Substitutions in a helical minibinder against an SH3 domain-containing protein

The binder covers a patch of strands and loops on an SH3 domain-containing protein from Roseobacteraceae. On one side lies an acidic loop, in the middle a tight turn between two strands, and on the other side an exposed tryptophan. Binding was never measured here: every structure and outcome comes from computational prediction.

Target sequence: MVDVKFGFLSGQRKTAHRLARFCSKRDFLSWAKNGEHPMGHHRVIADWDATYDDPILLNKGEELWLTGKSADWDGYVWVWATNQAGQEGWIPDNLAKDVDGKTFAKTEFSALELTCRQGEALHGTAEIHGWILCKNSVGSVGWVPAKNLARFANA

Starting binder, 88 residues: QQQFTKKEVKEIKKELKKIAKSKDPEKLKKFMEKYNFSSALMEAEKKLKKLAKKAKETGTDEAKSKFAKAFAKLTRRLNRVLDIRVKQ

Predicted complex (target, then binder):
């Protein structure tokens, strides 16, 4: 039914990494006040739509289930997973550890993305594997592909 | 925790579909208790009931939309959990 191919970039929509767990709410707010950003401001240069409305979140050691689907994103292999709460999404292949026929998450992971439109100003707080963790003007936080953003020199 | 045959899962999903059409949080709660869904999912159901109460009390389109989205999310999660509980 849904056969999403990371490597084909048919909308450049892919999840990358867990959200919020890297950037505590306190740390994020202390230096990334509305309109300010230590790493710099970004402007959306191409629209991005969050792919899933209930993206997978994983705690360290949580059991997960893989369907066998995999995808490539800029040389990184992602695998489709479901967690014990019934959320699903792409996770890094090396996040999954197989033990006696069961699969577990090696670390925390969040697949939450941020929907955004060309021209929008976003505040980036982290970057991993070609995705930037961003906060928009109304306080929503999520991953956006770095290629959909242009950085500003004057943050 | 509890495993089901493929035939049982198909029947349980039909029951869930009927409950989802009703949008009735109490029917959903009883369904989840009947099939022993996890405490984490039961907590999500409690939050759904709070959203239902707020939608009823305020009547705003925002509150109603929040409830509908949460109900749909929980329903999709239950379907997926039923799939991973299939006996092999």
């Amino acid at each position: 039914m849904v056969d999403v191919k990371f490597g084909f970039l048919s909308g450049q929509r892919k999840t990358a990494h867990r959200l919020a767990r890297f950037c505590s709410k306190r740390d994020f707010l202390s230096w990334a006040k509305n309109g300010e950003h230590p790493m710099g401001h970004h402007r959306v240069i191409a629209d991005w739509d969050a792919t899933y409305d209930d993206p997978i979140l994983l705690n360290k050691g949580e059991e997960l289930w893989l369907t066998g689907k995999s995808a490539d994103w800029d040389g990184y292999v992602w695998v489709w997973a479901t967690n014990q709460a019934g959320q699903e999404g792409w996770i890094p292949d090396n996040l999954a550890k197989d033990v006696d026929g069961k699969t577990f998450a090696k670390t925390e992971f969040s697949a939450l993305e941020l929907t955004c439109r060309q021209g929008e100003a976003l505040h980036g707080t982290a970057e991993i594997h070609g995705w930037i963790l961003c906060k928009n003007s109304v306080g929503s936080v999520g991953w956006v592909p770095a290629k959909n953003l242009a950085r500003f020199a004057n943050a | 925790q509890q495993q089901f045959t493929k035939k049982e899962v198909k029947e349980i999903k039909k029951e869930l579909k009927k409950i989802a059409k009703s949008k009735d949080p109490e029917k959903l709660k009883k369904f989840m208790e009947k099939y022993n869904f996890s405490s984490a999912l039961m907590e999500a159901e409690k939050k759904l009931k709070k959203l239902a109460k707020k939608a009823k009390e305020t009547g705003t389109d925002e509150a109603k939309s929040k409830f509908a989205k949460a109900f749909a999310k929980l329903t999709r999660r239950l379907n997926r959990v039923l799939d991973i509980r299939v006996k092999q």

The target's acidic loop carries Asp53 and Asp54. Its turn, Gln84 and Ala85, joins Thr82 and Asn83 to a strand running through Gly86, Gln87 and Glu88, with Trp65 nearby. The binder meets this surface mainly with helix 4: Lys73, Arg76 and Arg77 face the aspartates, Arg80 reaches Glu88, and Ile84 rests on Trp65. Leu41 joins in from helix 3. Substitutions always refer to the binder, and each design is compared with the template, the best design so far.

1. N36G and A40T change a loop residue and a helix 3 residue, neither in steady contact with the target. The modelled interaction gets weaker. Thr40 now rests on the target's Ala85 and the binder's Arg77 gains a hydrogen bond to that residue's backbone, but Arg76 loses its salt bridge to Asp53. The lost charge pair, or extra loop flexibility from glycine, may outweigh the gains.

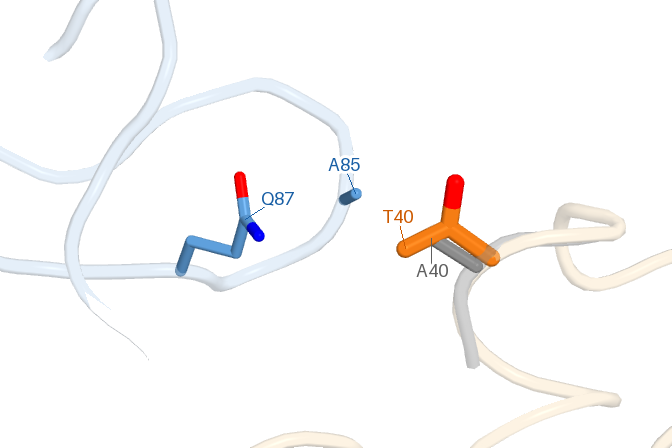
A40T near the target's Ala85 and Gln87, with the old binder laid onto the new pose; old side chains are gray, new ones orange and target residues blue. The close-ups each come from a single predicted structure, whose polar contacts are dashed; the text follows the consensus of the predictions, so the two can differ.

2. R80Y and V81I alter neighbors on helix 4. Arg80 lies against the target's Gly86 and Glu88, hydrogen bonding to the backbone of the first and forming a salt bridge with the second, while Val81 only grazes the turn. Predicted affinity falls sharply, and the binder cannot be placed with confidence. Tyrosine cannot reproduce arginine's charge pairing, a plausible cause, though the larger isoleucine may contribute. Both are discarded.

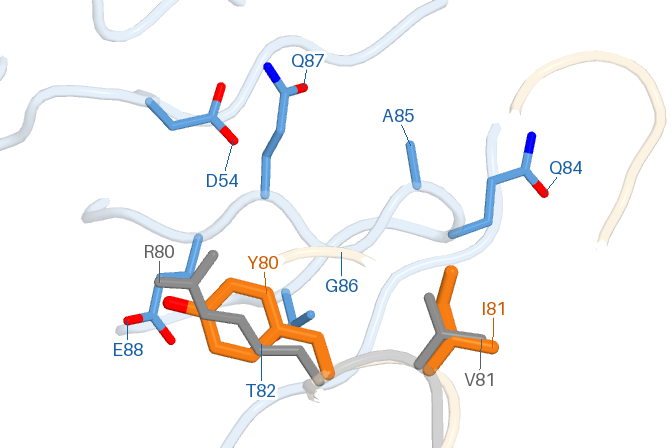
R80Y and V81I on the earlier pose, beside the target's Ala85, Gly86 and Glu88.

3. L41P and R76F replace the leucine that sits against the target's Ala85 and the arginine paired with its Asp53. The combination is predicted to destabilize the complex severely, leaving no reliable binding geometry. Proline lacks the backbone NH that a helix uses for hydrogen bonding, and phenylalanine offers an aspartate no countercharge, so either could be responsible.

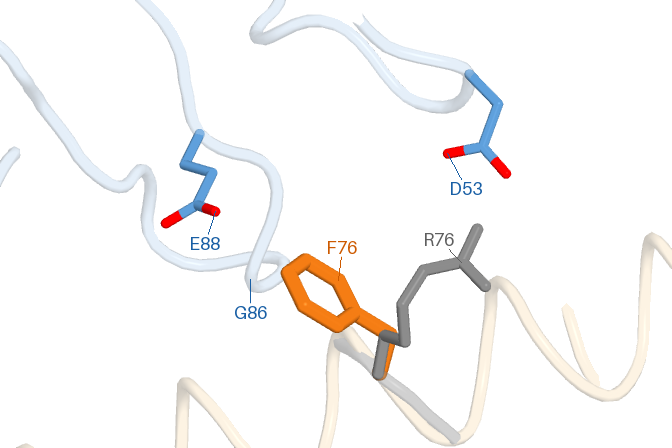
R76F on the earlier pose, with the target's Asp53, Gly86 and Glu88.

4. I84Y acts alone on the isoleucine that leans on the target's Trp65. The modelled interaction gets much weaker, and the binder's position becomes uncertain. Aromatic rings often pair well with tryptophan, but only given the right room and angle. This site seems to suit a compact, branched side chain better than a long, rigid one.

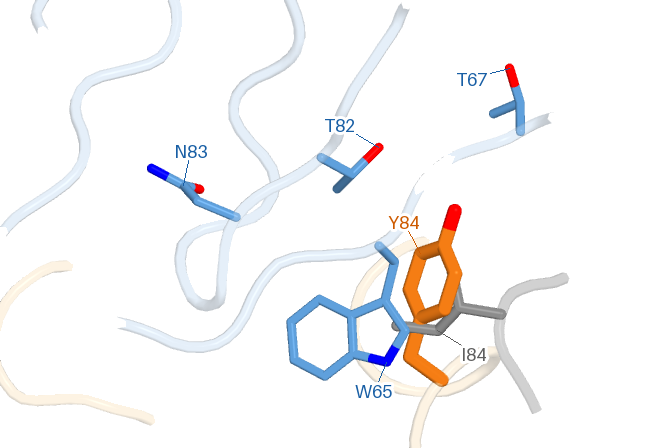
I84Y beside the target's Trp65, Thr67, Thr82 and Asn83.

5. L41K and R76F again change the binder's contacts with Ala85 and Asp53 of the target. Predicted affinity drops steeply, with no trustworthy pose. Lysine is comfortable in a helix, so a loss of this size does not require proline. Removal of the Arg76 salt bridge remains a suspect, as does placing a charge beside the alanine's methyl group.

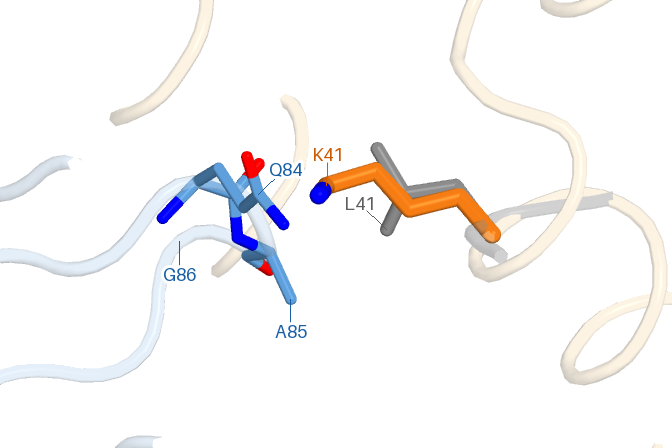
L41K on the earlier pose, near the target's Gln84, Ala85 and Gly86.

6. L41F and I84M exchange the nonpolar residues that touch the target's Ala85 and Trp65 for other nonpolar residues. The result is a far weaker modelled interaction and an unresolved placement. Hydrophobicity alone is evidently insufficient. Phenylalanine is bulkier than leucine and methionine more flexible than isoleucine, so shape probably matters at one or both sites.

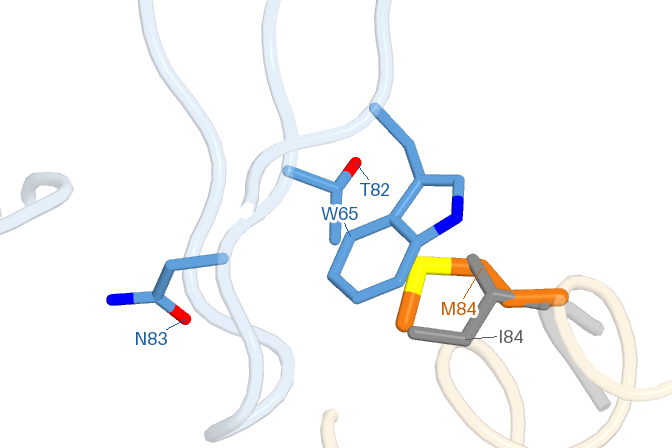
I84M with the target's Trp65, Thr82 and Asn83.

7. L41V shortens the side chain on the target's Ala85, and K73Y replaces a lysine that lies along Asp53 and Asp54 and hydrogen bonds to the Asp53 backbone. Predicted affinity is about unchanged. Val41 still reaches Ala85, while Tyr73 lies against Asp54 and forms a hydrogen bond with it. Elsewhere in the binder, Arg77 gains a hydrogen bond to the Ala85 backbone, Arg76 loses its salt bridge, and Arg80 stops packing against Gly86. Gains and losses appear to cancel, and the template stays as it is.

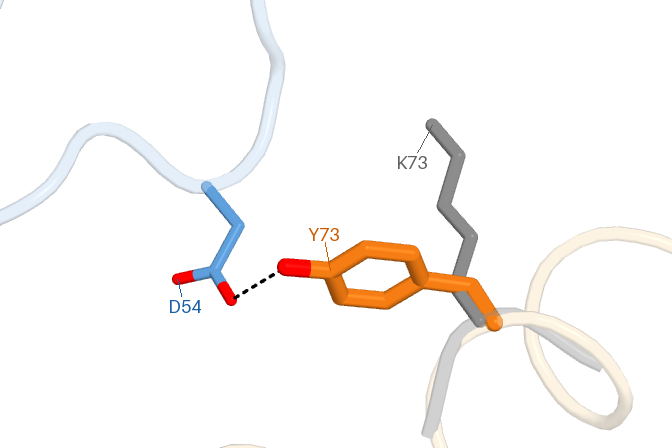
K73Y next to the target's Asp54, with the old binder laid onto the new pose.

8. R76L and R80E remove the arginines paired with the target's Asp53 and Glu88. Together they are predicted to destabilize the complex greatly, and no dependable pose emerges. Leucine cannot form a salt bridge, and Glu80 would present a negative charge to another glutamate. Poorer charge complementarity is the likely reason, although the share of each substitution is unknown.

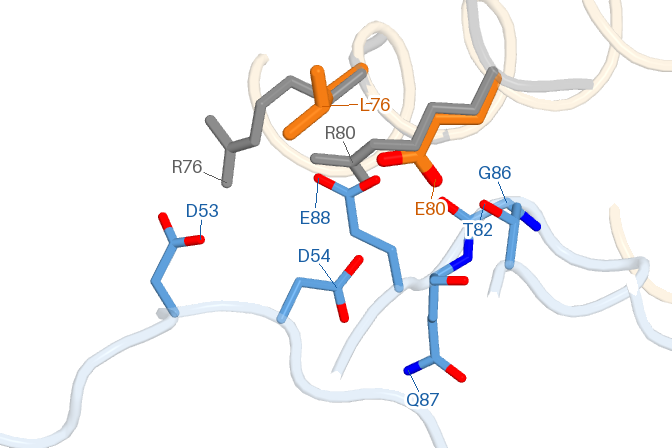
R76L and R80E on the earlier pose, facing the target's Asp53, Asp54, Gly86 and Glu88.

9. L41A and V81M change two residues beside the target's turn, where Leu41 touches Ala85 and Val81 brushes Gln84, Ala85 and Gly86. Predicted affinity falls a long way, and where the binder sits is left in doubt. Alanine may be too short to cover Ala85, or methionine too long for the space beside the turn.

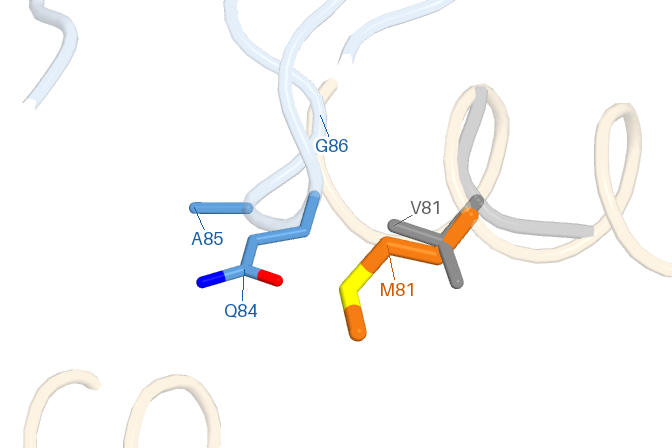
V81M on the earlier pose, with the target's Gln84, Ala85 and Gly86.

10. K73E reverses the charge of the lysine that touches the target's Asp53 and Asp54. The modelled interaction weakens. Glu73 makes no lasting contact, and the binder's arginines shift as in design 7: Arg77 gains its backbone hydrogen bond, while Arg76 loses its salt bridge and Arg80 its packing on Gly86. Repulsion from the two aspartates is a likely cause.

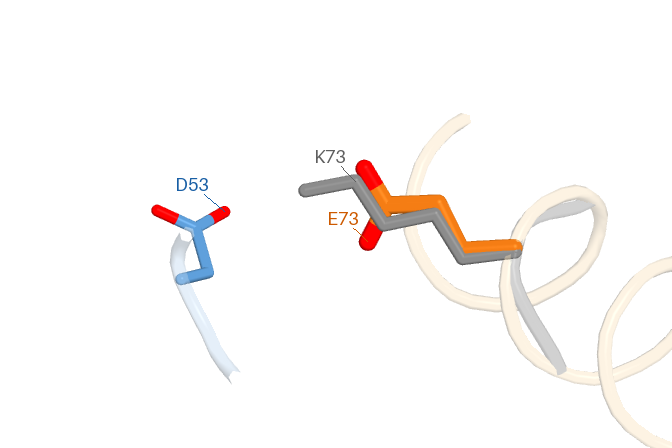
K73E near the target's Asp53, with the old binder laid onto the new pose.

11. L41Y and R76L replace the partners of the target's Ala85 and Asp53 with an aromatic and an aliphatic residue. A large fall in predicted affinity follows, without a credible pose. Every design so far that substitutes Arg76 has fared this way, but each carries a second change, and here tyrosine could also crowd the turn.

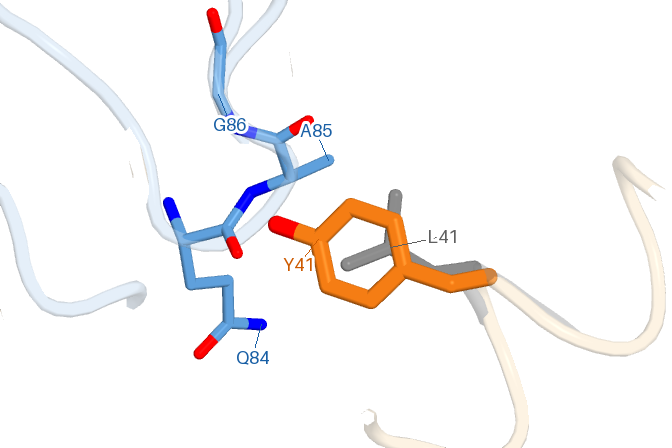
L41Y on the earlier pose, beside the target's Gln84, Ala85 and Gly86.

12. K49M in helix 3 and T75N in helix 4 affect residues with no steady hold on the target. Predicted affinity rises, and this design becomes the template. Neither new side chain makes a steady contact, so the contacts do not explain the gain. One or both substitutions may alter how the binder's helices settle against each other.

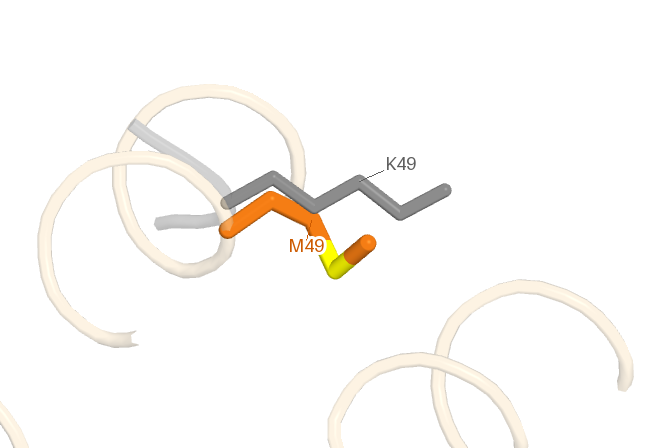
K49M, with no target residue close enough to be drawn.

13. K73T shortens the lysine that, in the new template, hydrogen bonds to the backbone of the target's Asp53 and lies against Asp54. The substitution is predicted to stabilize the complex and is carried forward. Thr73 keeps the Asp54 contact without the hydrogen bond, and the binder's Arg80 also loses its hydrogen bond to Gly86. The contacts give no clear reason for the gain, though a short, neutral side chain may fit the loop with less loss of flexibility. Together with the tyrosine and glutamate designs, this suggests that position 73 needs no positive charge but suffers from a negative one.

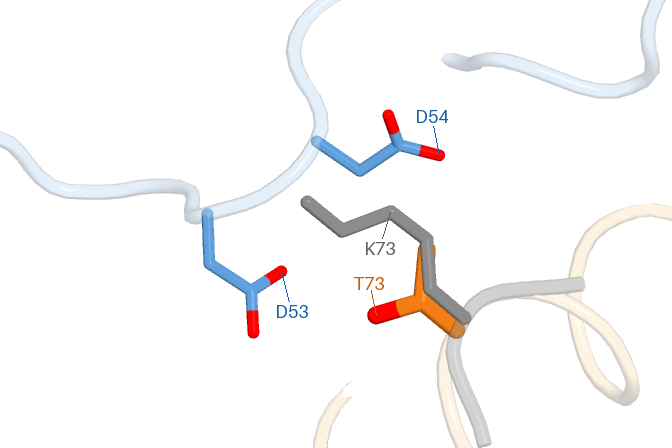
K73T beside the target's Asp53 and Asp54.

14. Q3K, in the binder's N-terminal loop, is combined with A40T; neither original residue steadily touches the target. The modelled interaction holds level. Lys3 finds no partner and Thr40 only skims the target's Ala85, apparently too little to matter. Neither substitution is kept.

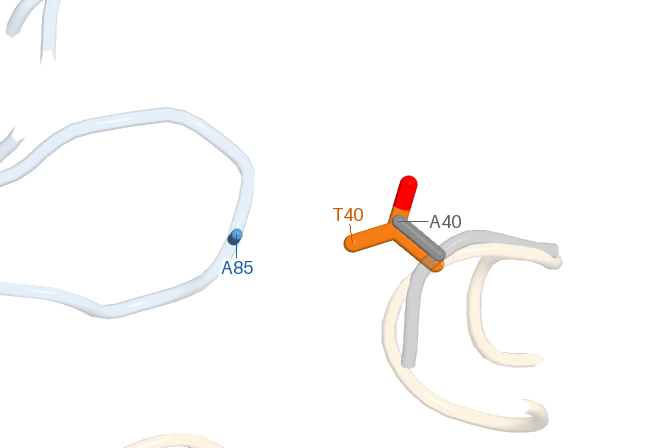
A40T near the target's Ala85.

15. A40T and E45L change two helix 3 residues that lack steady target contacts. There is no appreciable change in predicted affinity, and the template is retained. Thr40 again brushes the target's Ala85, while Leu45 stays out of the interface, where its nonpolar surface presumably adds little.

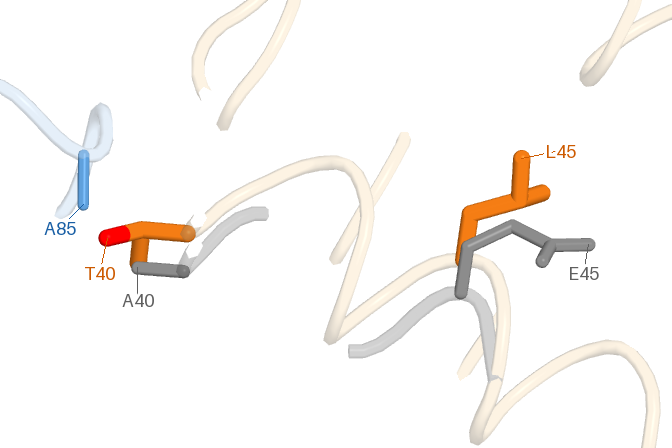
A40T and E45L, with the target's Ala85.

16. K69R and R80Y replace a lysine that rests on the target's Asp53 and an arginine that now simply lies against Gly86 and Glu88. The modelled interaction becomes far weaker, and the pose is again unreliable. K69R preserves charge, and R80Y is shared with design 2, so suspicion falls mainly on tyrosine. Even without a steady salt bridge, a flexible, positive side chain may suit the surroundings of Glu88.

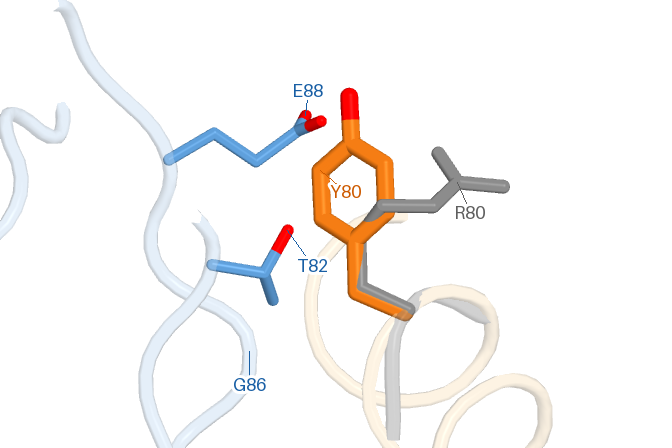
R80Y on the earlier pose, with the target's Thr82, Gly86 and Glu88.

17. S38M and A40T alter two helix 3 residues, both without steady contact with the target. The modelled interaction gets stronger, and both enter the template. Met38 makes no steady contact, and Thr40 lightly touches the target's Gln84 and Ala85. Since A40T brought no gain with other partners, Met38 or the combination may be responsible, perhaps by steadying the helix, but the contacts do not settle this.

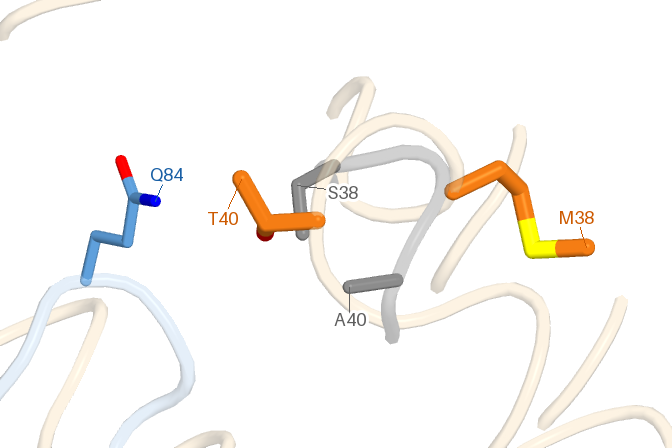
S38M and A40T near the target's Gln84, with the old binder laid onto the new pose.

18. D83K reverses the charge of a helix 4 aspartate that has no steady target contact. Predicted affinity falls heavily, and the substitution is dropped. Lys83 makes no steady contact either. The binder's Thr40 settles against Gln84 and Arg80 regains its hydrogen bond to Gly86, while Ile84 loses contact with Thr82. These shifts hardly explain so large a loss. Asp83 may help by balancing nearby positive charges on its own helix.

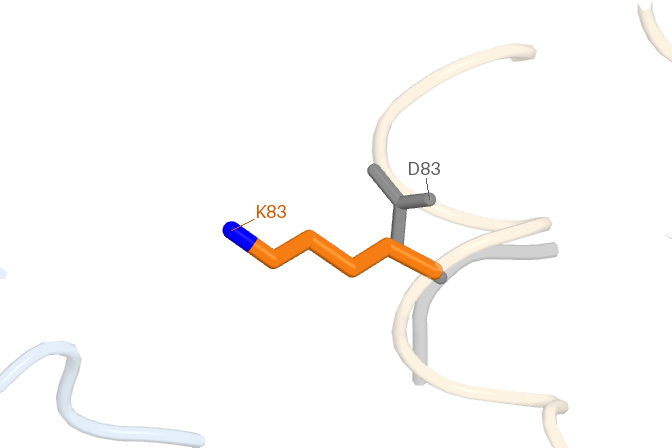
D83K, with no target residue near enough to be drawn.

The best design overall is design 17, which carries S38M, A40T, K49M, K73T and T75N. Its predicted affinity is far above that of the starting binder, and its interface is modelled with confidence.

Final binder: QQQFTKKEVKEIKKELKKIAKSKDPEKLKKFMEKYNFMSTLMEAEKKLMKLAKKAKETGTDEAKSKFAKAFATLNRRLNRVLDIRVKQ

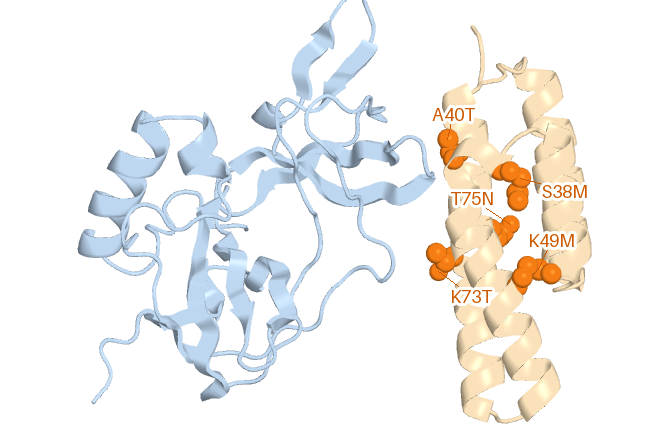
The final complex, with the target pale blue, the binder pale orange and the side chains that differ from the start as orange spheres.

The predictions favor a helix that presents arginines to this target's acidic groups. The binder's Arg76 pairs with Asp53, Arg77 pairs with Asp54 while covering Ala85 to Gln87, and Arg80 lies across Gly86 and Glu88. This support is indirect, because Arg77 is never substituted and the other two change only alongside a second position. At position 73, beside the target's Asp54, small neutral threonine is preferred to lysine, and glutamate is best avoided.

The nonpolar contacts appear to call for modest, branched side chains: leucine, or possibly valine, at binder position 41 and valine at 81 against the target's Ala85, and isoleucine at 84 against Trp65 and Thr82. The predictions argue against tyrosine at 84 and, less directly, against aromatic residues at 41, 76 and 80. Outside the interface they favor keeping Asp83, along with the pairs Met49 with Asn75 and Met38 with Thr40. Adding positive charge or hydrogen bonds does not by itself ensure higher predicted affinity.